Student: The target is RNA polymerase subunit sigma-70 from Bacteroidaceae.

Target sequence: MENMLALSNQSISDAYTQYARSIFLYIYYKVEDEELTHDLVQDTFLRLISYRGKICFHTVKHLLFIIARNLVNDYLRRYYKAQEAASFLYENADSKVCETEPSLYAEELLACEQKAVAQLPAQRRKVYELTRFEENSASDIAVMLNLSQRTVENHLRMGREEVRKYIRQCI

Starting binder: SERLRRRAADYTLEELETYYAVLQHVVGALEAKQRDGSITREESALLKILQRNLRDVAIMVEIARNA

Predicted complex (target, then binder):
């Protein structure tokens, strides 16, 4: 009984470390806005805390993807409501397909990203990997690789597009 | 700050304070790795994101306290 109440701070920290990237990928390739995606990832974990003290029959992974999908759907509904004709179509297309879609993709999304990155040309791959870490700006990468900043920015743009196209085939 | 005000409205003060504590714990662990040189590049990038998130949550806590 006591263990059913314990969604502990440590469990939430572990879930963040283990799943934040896959939650990010899931959200990002639905909304395609990096700053919004970071906010929605944060909100996903805030909503997980609201399940404290509740009996939950889902794994933490499954619950995270349910929450993330609901937040994405809420955002998309508000976005399409501001464009009134589209909001009607989206609201009627909204479904309760909660049981199959989110939990099946976590490990596959990470593996799919890894495969996509491995298929990039060597220099573009290196630029993409260095960018995954915020401390490496395009100018930093340009110095590290002896490239112009414009060349690095082109590699980033093309690499992100190629990875995105590959990931869309996985989902 | 209007973005943070809208987001803060969805949560109780207790939920925001709990998340702040979780973030402090993860940030503290990563900062310890940074100090001893064992931090990976991926962890260092995560640390920067989490430090920004920690500042945002602190603002949301203050908004919730003053609501």
């Amino acid at each position: 009984m006591e263990n059913m109440l314990a969604l502990s701070n440590q469990s939430i920290s572990d879930a963040y470390t283990q799943y934040a990237r896959s939650i990010f990928l899931y959200i990002y390739y639905k909304v395609e806005d990096e700053e919004l995606t970071h906010d929605l990832v944060q909100d996903t974990f805030l909503r997980l805390i609201s399940y404290r003290g509740k009996i939950c029959f889902h794994t933490v992974k499954h619950l995270l993807f349910i929450i993330a999908r609901n937040l994405v759907n809420d955002y998309l509904r508000r976005y399409y409501k501001a464009q009134e004709a589209a909001s009607f179509l989206y609201e009627n297309a909204d479904s309760k397909v909660c049981e199959t879609e989110p939990s099946l993709y976590a490990e596959e999304l990470l593996a799919c990203e890894q495969k996509a990155v491995a298929q990039l040309p060597a220099q573009r791959r290196k630029v993409y990997e260095l960018t995954r870490f915020e401390e490496n700006s395009a100018s930093d990468i340009a110095v590290m690789l002896n490239l112009s900043q414009r060349t690095v920015e082109n590699h980033l743009r093309m690499g992100r597009e190629e990875v995105r196209k590959y990931i869309r085939q996985c989902i | 700050s209007e973005r943070l005000r809208r987001r803060a409205a969805d949560y109780t003060l207790e939920e925001l304070e709990t998340y702040y504590a979780v973030l402090q714990h993860v940030v503290g662990a990563l900062e310890a790795k940074q100090r001893d040189g064992s931090i990976t590049r991926e962890e260092s990038a995560l640390l920067k994101i989490l430090q920004r998130n920690l500042r945002d949550v602190a603002i949301m806590v203050e908004i919730a306290r003053n609501a």

All structures and effects here come from comparing computer predictions, not from measurements.

What does S44A do? This serine in binder helix 3 has no stable target contact.

Tutor: Predicted affinity is essentially unchanged. Alanine finds no partner either, which probably explains why, and the starting binder remains the working design.

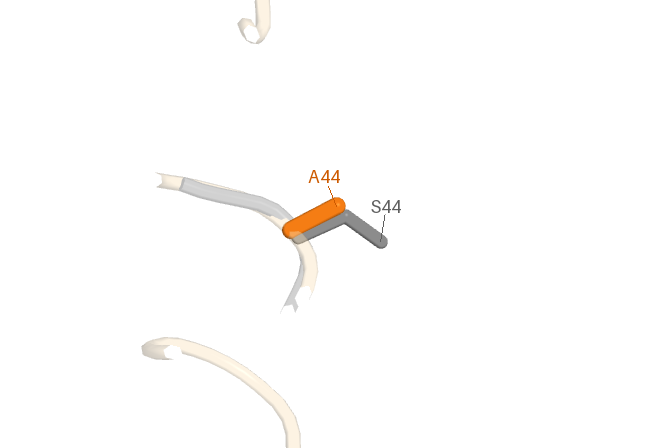
S44A, with no target residue close enough to draw; close-ups show old side chains gray, new ones orange and target residues blue. The close-ups each come from a single predicted structure, whose polar contacts are dashed; the text goes by what most predictions agree on, which may be fewer bonds.

Student: What about E15L with L23Q, in helix 2? E15 hydrogen-bonds to target S50, while L23 grazes target Q42.

Tutor: The variant performs about equally in silico and is not kept. L15 rests against target I49 and S50, and Q23 hydrogen-bonds to target Y16, perhaps offsetting the lost bond.

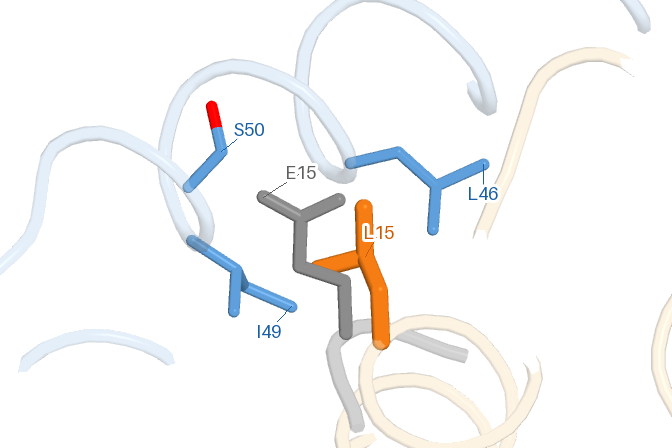
E15L beside target L46, I49 and S50.

Student: And R3K with E15F? R3, in helix 1, forms a salt bridge with target D39, and E15 bonds to target S50.

Tutor: Predicted affinity decreases sharply. The binder cannot be placed reliably, so no new contacts explain the drop. Disturbing two polar attachments together may be responsible.

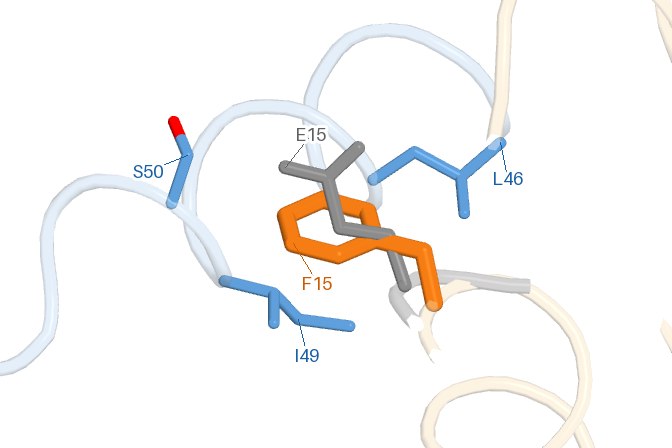
E15F with target L46, I49 and S50.

Student: Y19, in helix 2, lies against target Q42, F45, L46 and I49. How does Y19L fare?

Tutor: It far outperforms the working design in silico and replaces it. L19 contacts target Y16, L46 and I49, while binder L46 reaches target T17. The smaller, nonpolar leucine probably fits this hydrophobic patch better, letting neighboring residues settle against the target.

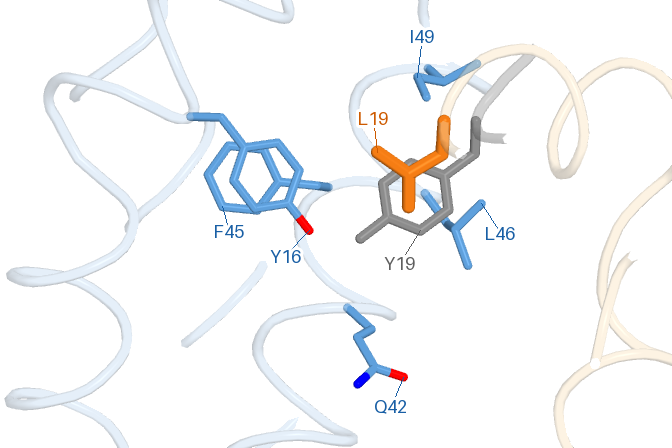
Y19L among target Y16, Q42, F45, L46 and I49.

Student: What of L23W with R41V? L23 now touches target Y16, and R41, in helix 3, pairs with target E129.

Tutor: Together they are expected to reduce affinity. W23 contacts target Y16 and Q42, and V41 meets target F133 without the salt bridge. Binder L19, L46 and I49 lose some packing, so tryptophan may crowd the interface, though neither substitution is isolated.

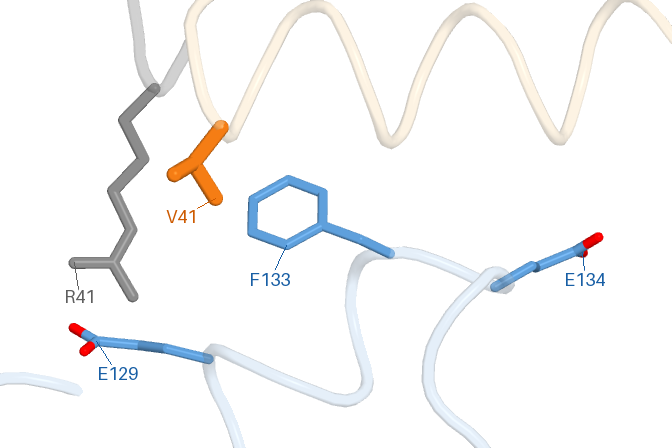
R41V near target E129, F133 and E134.

Student: Suppose R41K comes with E42H. R41 has that bridge to target E129, and E42 hydrogen-bonds to target Q114.

Tutor: Predicted affinity holds steady, so neither is kept. K41 lies against target F133 and H42 against target R21, suggesting the original polar links are replaceable.

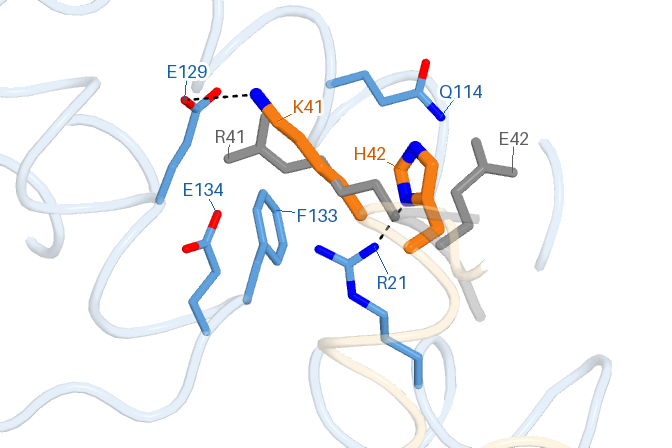
R41K and E42H with target R21, Q114, E129, F133 and E134.

Student: How about Y11F with V57D? Loop residue Y11 hydrogen-bonds to target D43 and touches target L46; V57, in helix 3, has no consistent partner.

Tutor: Predicted affinity increases, and both enter the working design. F11 nestles against target D43, L46 and R47. D57 hydrogen-bonds to target Q42, replacing bonds from binder N53 and D56, while N53 gains one to the backbone of target H38. Better ring packing, the rearranged bonds or both could account for the gain.

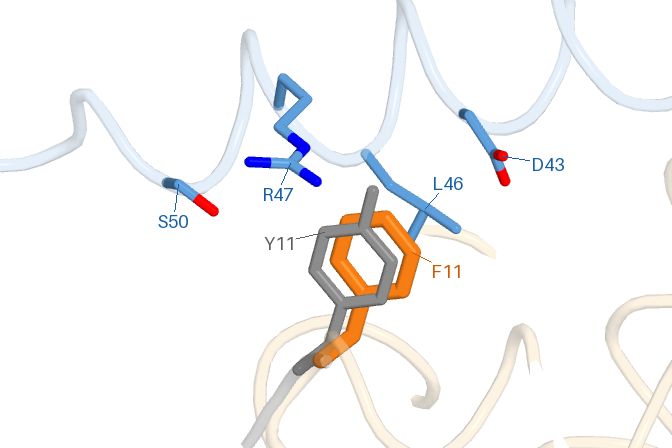
Y11F beside target D43, L46, R47 and S50.

Student: Binder R3 now forms salt bridges with target E35 and D39. What happens with R3V?

Tutor: Little changes in predicted affinity, and R3 stays. Valine only brushes target D39, so those bridges seem dispensable here.

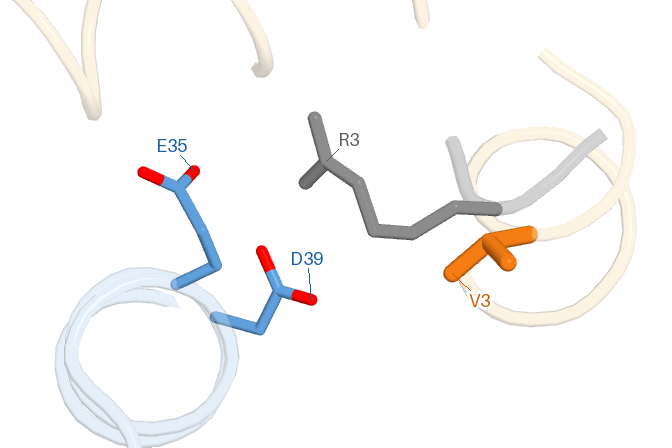
R3V with target E35 and D39.

Student: And S44Y with A45I, in helix 3? S44 skims target F133, while A45 contacts target R21 and F133.

Tutor: This variant roughly ties in silico and is set aside. Y44 just reaches target E134, and I45 keeps alanine's partners, so the added bulk apparently buries little useful surface.

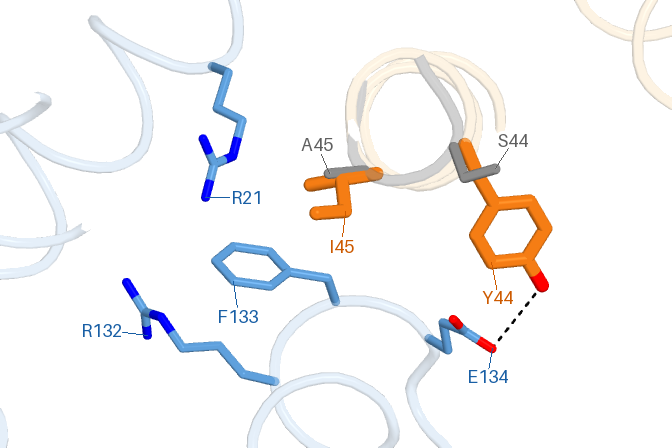
A45I and S44Y near target R21, R132, F133 and E134.

Student: What about Q34I with R52E? Q34, in helix 2, has no lasting contact; R52, in helix 3, leans on target H38.

Tutor: Affinity is expected to stay similar, and neither is adopted. I34 remains unengaged, and E52 still touches target H38, a contact that seems not to require positive charge.

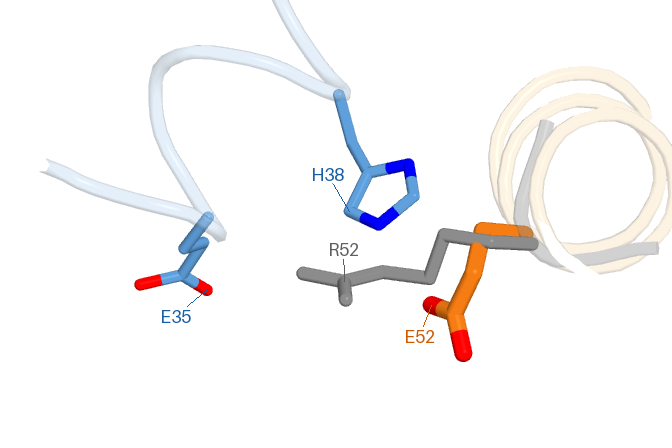
R52E beside target E35 and H38.

Student: Consider F11Y with N53Q. F11 contacts target D43, L46 and R47. N53, in helix 3, hydrogen-bonds to the target's Y16 and H38 backbone and touches its Q42.

Tutor: The pair underperforms in silico. Y11 bonds to target D43 again but loses packing. Q53 keeps asparagine's partners, yet binder D57 loses its bond to target Q42. Either the restored hydroxyl or the longer amide may disturb the fit.

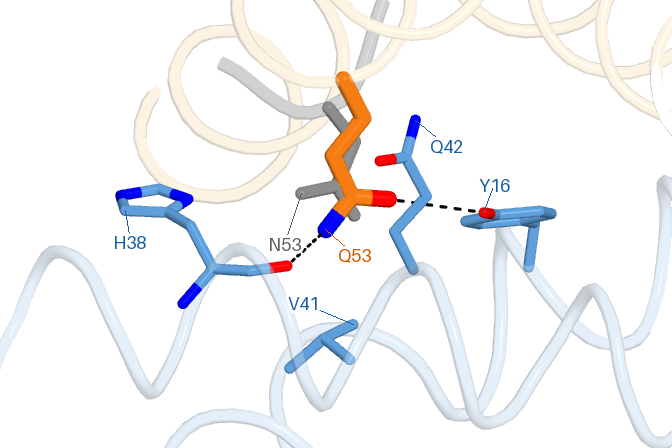
N53Q among target Y16, H38, V41 and Q42.

Student: How does R7K with D56P do? R7, in helix 1, bridges to target D39 and D43 and hydrogen-bonds to target Q42. D56, in helix 3, sits near the similarly charged target D39.

Tutor: It is expected to reduce affinity greatly. K7 keeps the salt bridges but loses the bond to target Q42, and P56 makes no stable contact. Lysine may be unable to reproduce arginine's spread of hydrogen bonds, or proline may distort the helix beside binder D57.

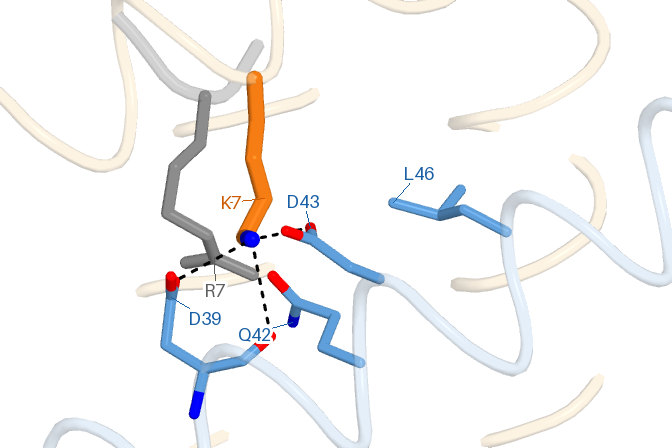
R7K with target D39, Q42, D43 and L46.

Student: And R3P, replacing the arginine that pairs with target E35 and D39?

Tutor: Predicted affinity hardly moves, so the working design stands. Proline has no steady partner, again suggesting that these bridges can be spared when nothing else changes.

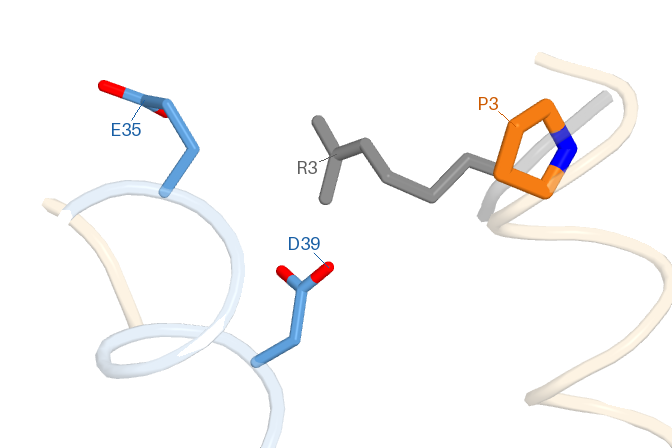
R3P near target E35 and D39.

Student: What about K48P with L50G, in helix 3? K48 grazes target T131 and R132, and L50 rests on target Y16.

Tutor: The variant outperforms the working design in silico, and both substitutions carry forward. P48 lightly touches target H38, and G50 target Y16, which now meets binder L46 instead of binder L19. These contacts do not readily explain the gain. Proline and glycine usually destabilize helices, but might allow a helpful local adjustment here.

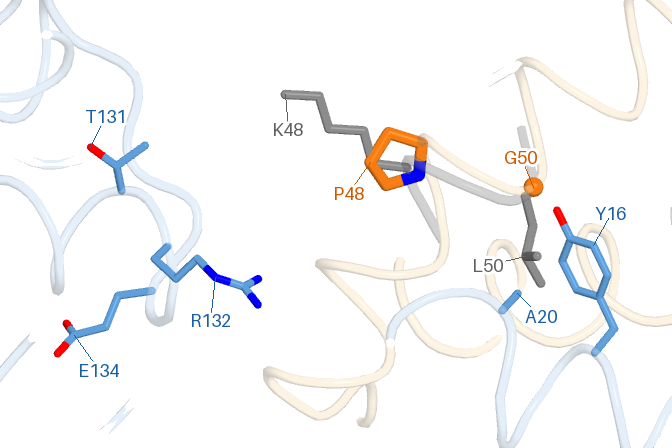
K48P and L50G with target Y16, A20, T131, R132 and E134.

Student: Take R3I with E15L. R3 pairs with target D39, while E15 touches target I49 and bonds to target S50.

Tutor: Predicted affinity decreases steeply, and no dependable binding arrangement emerges. Each position tolerates substitution in earlier variants that leave the other intact, so the two may back each other up.

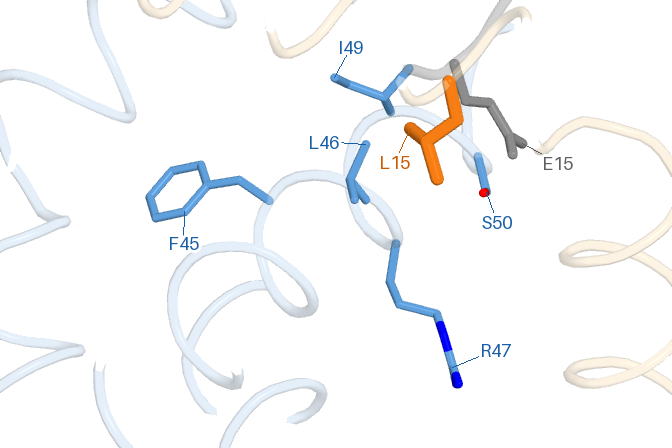
E15L, overlaid on the earlier design's pose, with target F45, L46, R47, I49 and S50.

Student: What of E42D with R52K? E42 brushes target R21; R52 bridges to target E35 and touches target H38.

Tutor: The computed result is about level, and neither is retained. D42 skims target Q114, while K52 keeps only the contact with target H38. Binder R3 picks up target E35, possibly compensating.

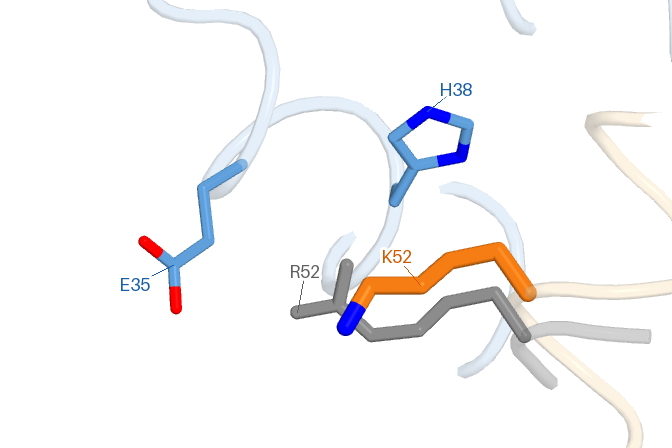
R52K beside target E35 and H38.

Student: How does F11Y with N53Q fare in this working design? F11 still contacts target D43, L46 and R47, and N53 target Y16, H38 and Q42.

Tutor: Again, predicted affinity decreases. Y11 trades packing for a bond to target D43, and Q53 adds contact with target V41. Binder D57 keeps its bond this time, so losing it cannot explain both results. Poorer packing at position 11 could, though that substitution is not isolated.

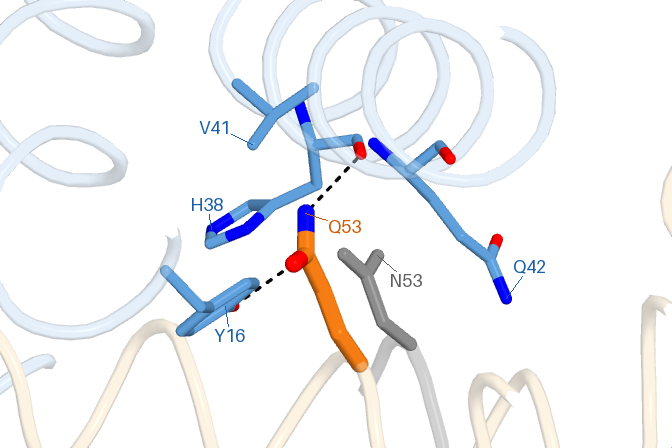
N53Q with target Y16, H38, V41 and Q42.

Student: And I39H, at a binder loop position without a regular target contact?

Tutor: No appreciable change in affinity is predicted, probably because histidine does not engage the target either. I39 stays.

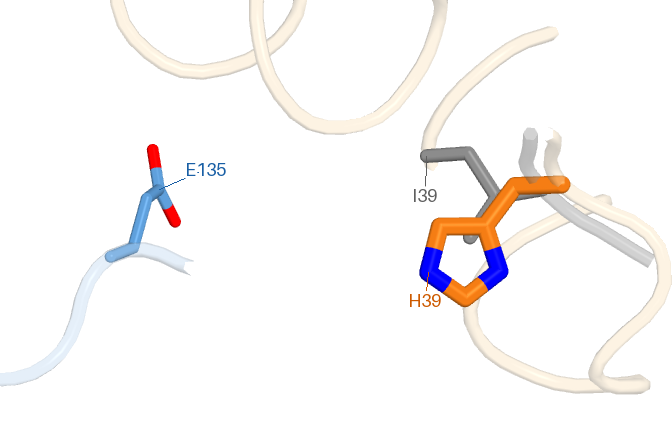
I39H near target E135.

Student: Which design is best overall?

Tutor: The one carrying Y11F, Y19L, K48P, L50G and V57D, which far outperforms the start in silico and has a confidently predicted interface.

Its sequence: SERLRRRAADFTLEELETLYAVLQHVVGALEAKQRDGSITREESALLPIGQRNLRDDAIMVEIARNA

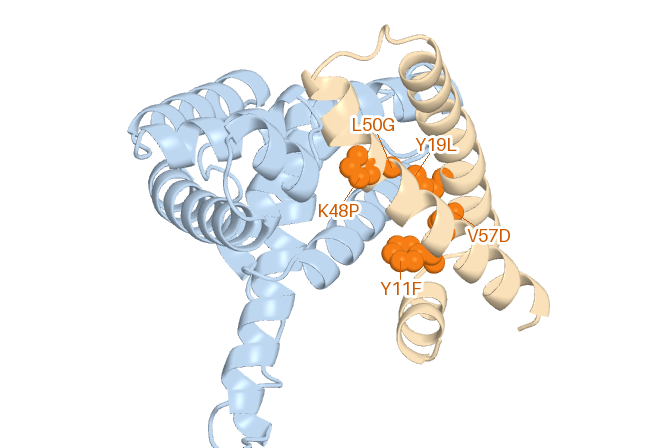
The final complex, with the target pale blue, the binder pale orange and side chains differing from the start as orange spheres.

Student: So what does this target want from a binder?

Tutor: The predictions favor nonpolar packing around target L46 and I49, most clearly from leucine rather than tyrosine at binder position 19, and probably from phenylalanine at 11. They also favor a polar network: binder R7 against target D39, Q42 and D43, binder N53 bonding to target Y16 and the H38 backbone, and binder D57 bonding to target Q42. Support for those residues, as for binder F11, P48 and G50, comes only from paired substitutions.

Binder positions 34, 39, 42, 44, 45 and 52 appear tolerant of the substitutions tried. The predictions argue against altering positions 3 and 15 together, and against pairing R7K with D56P, L23W with R41V, or F11Y with N53Q.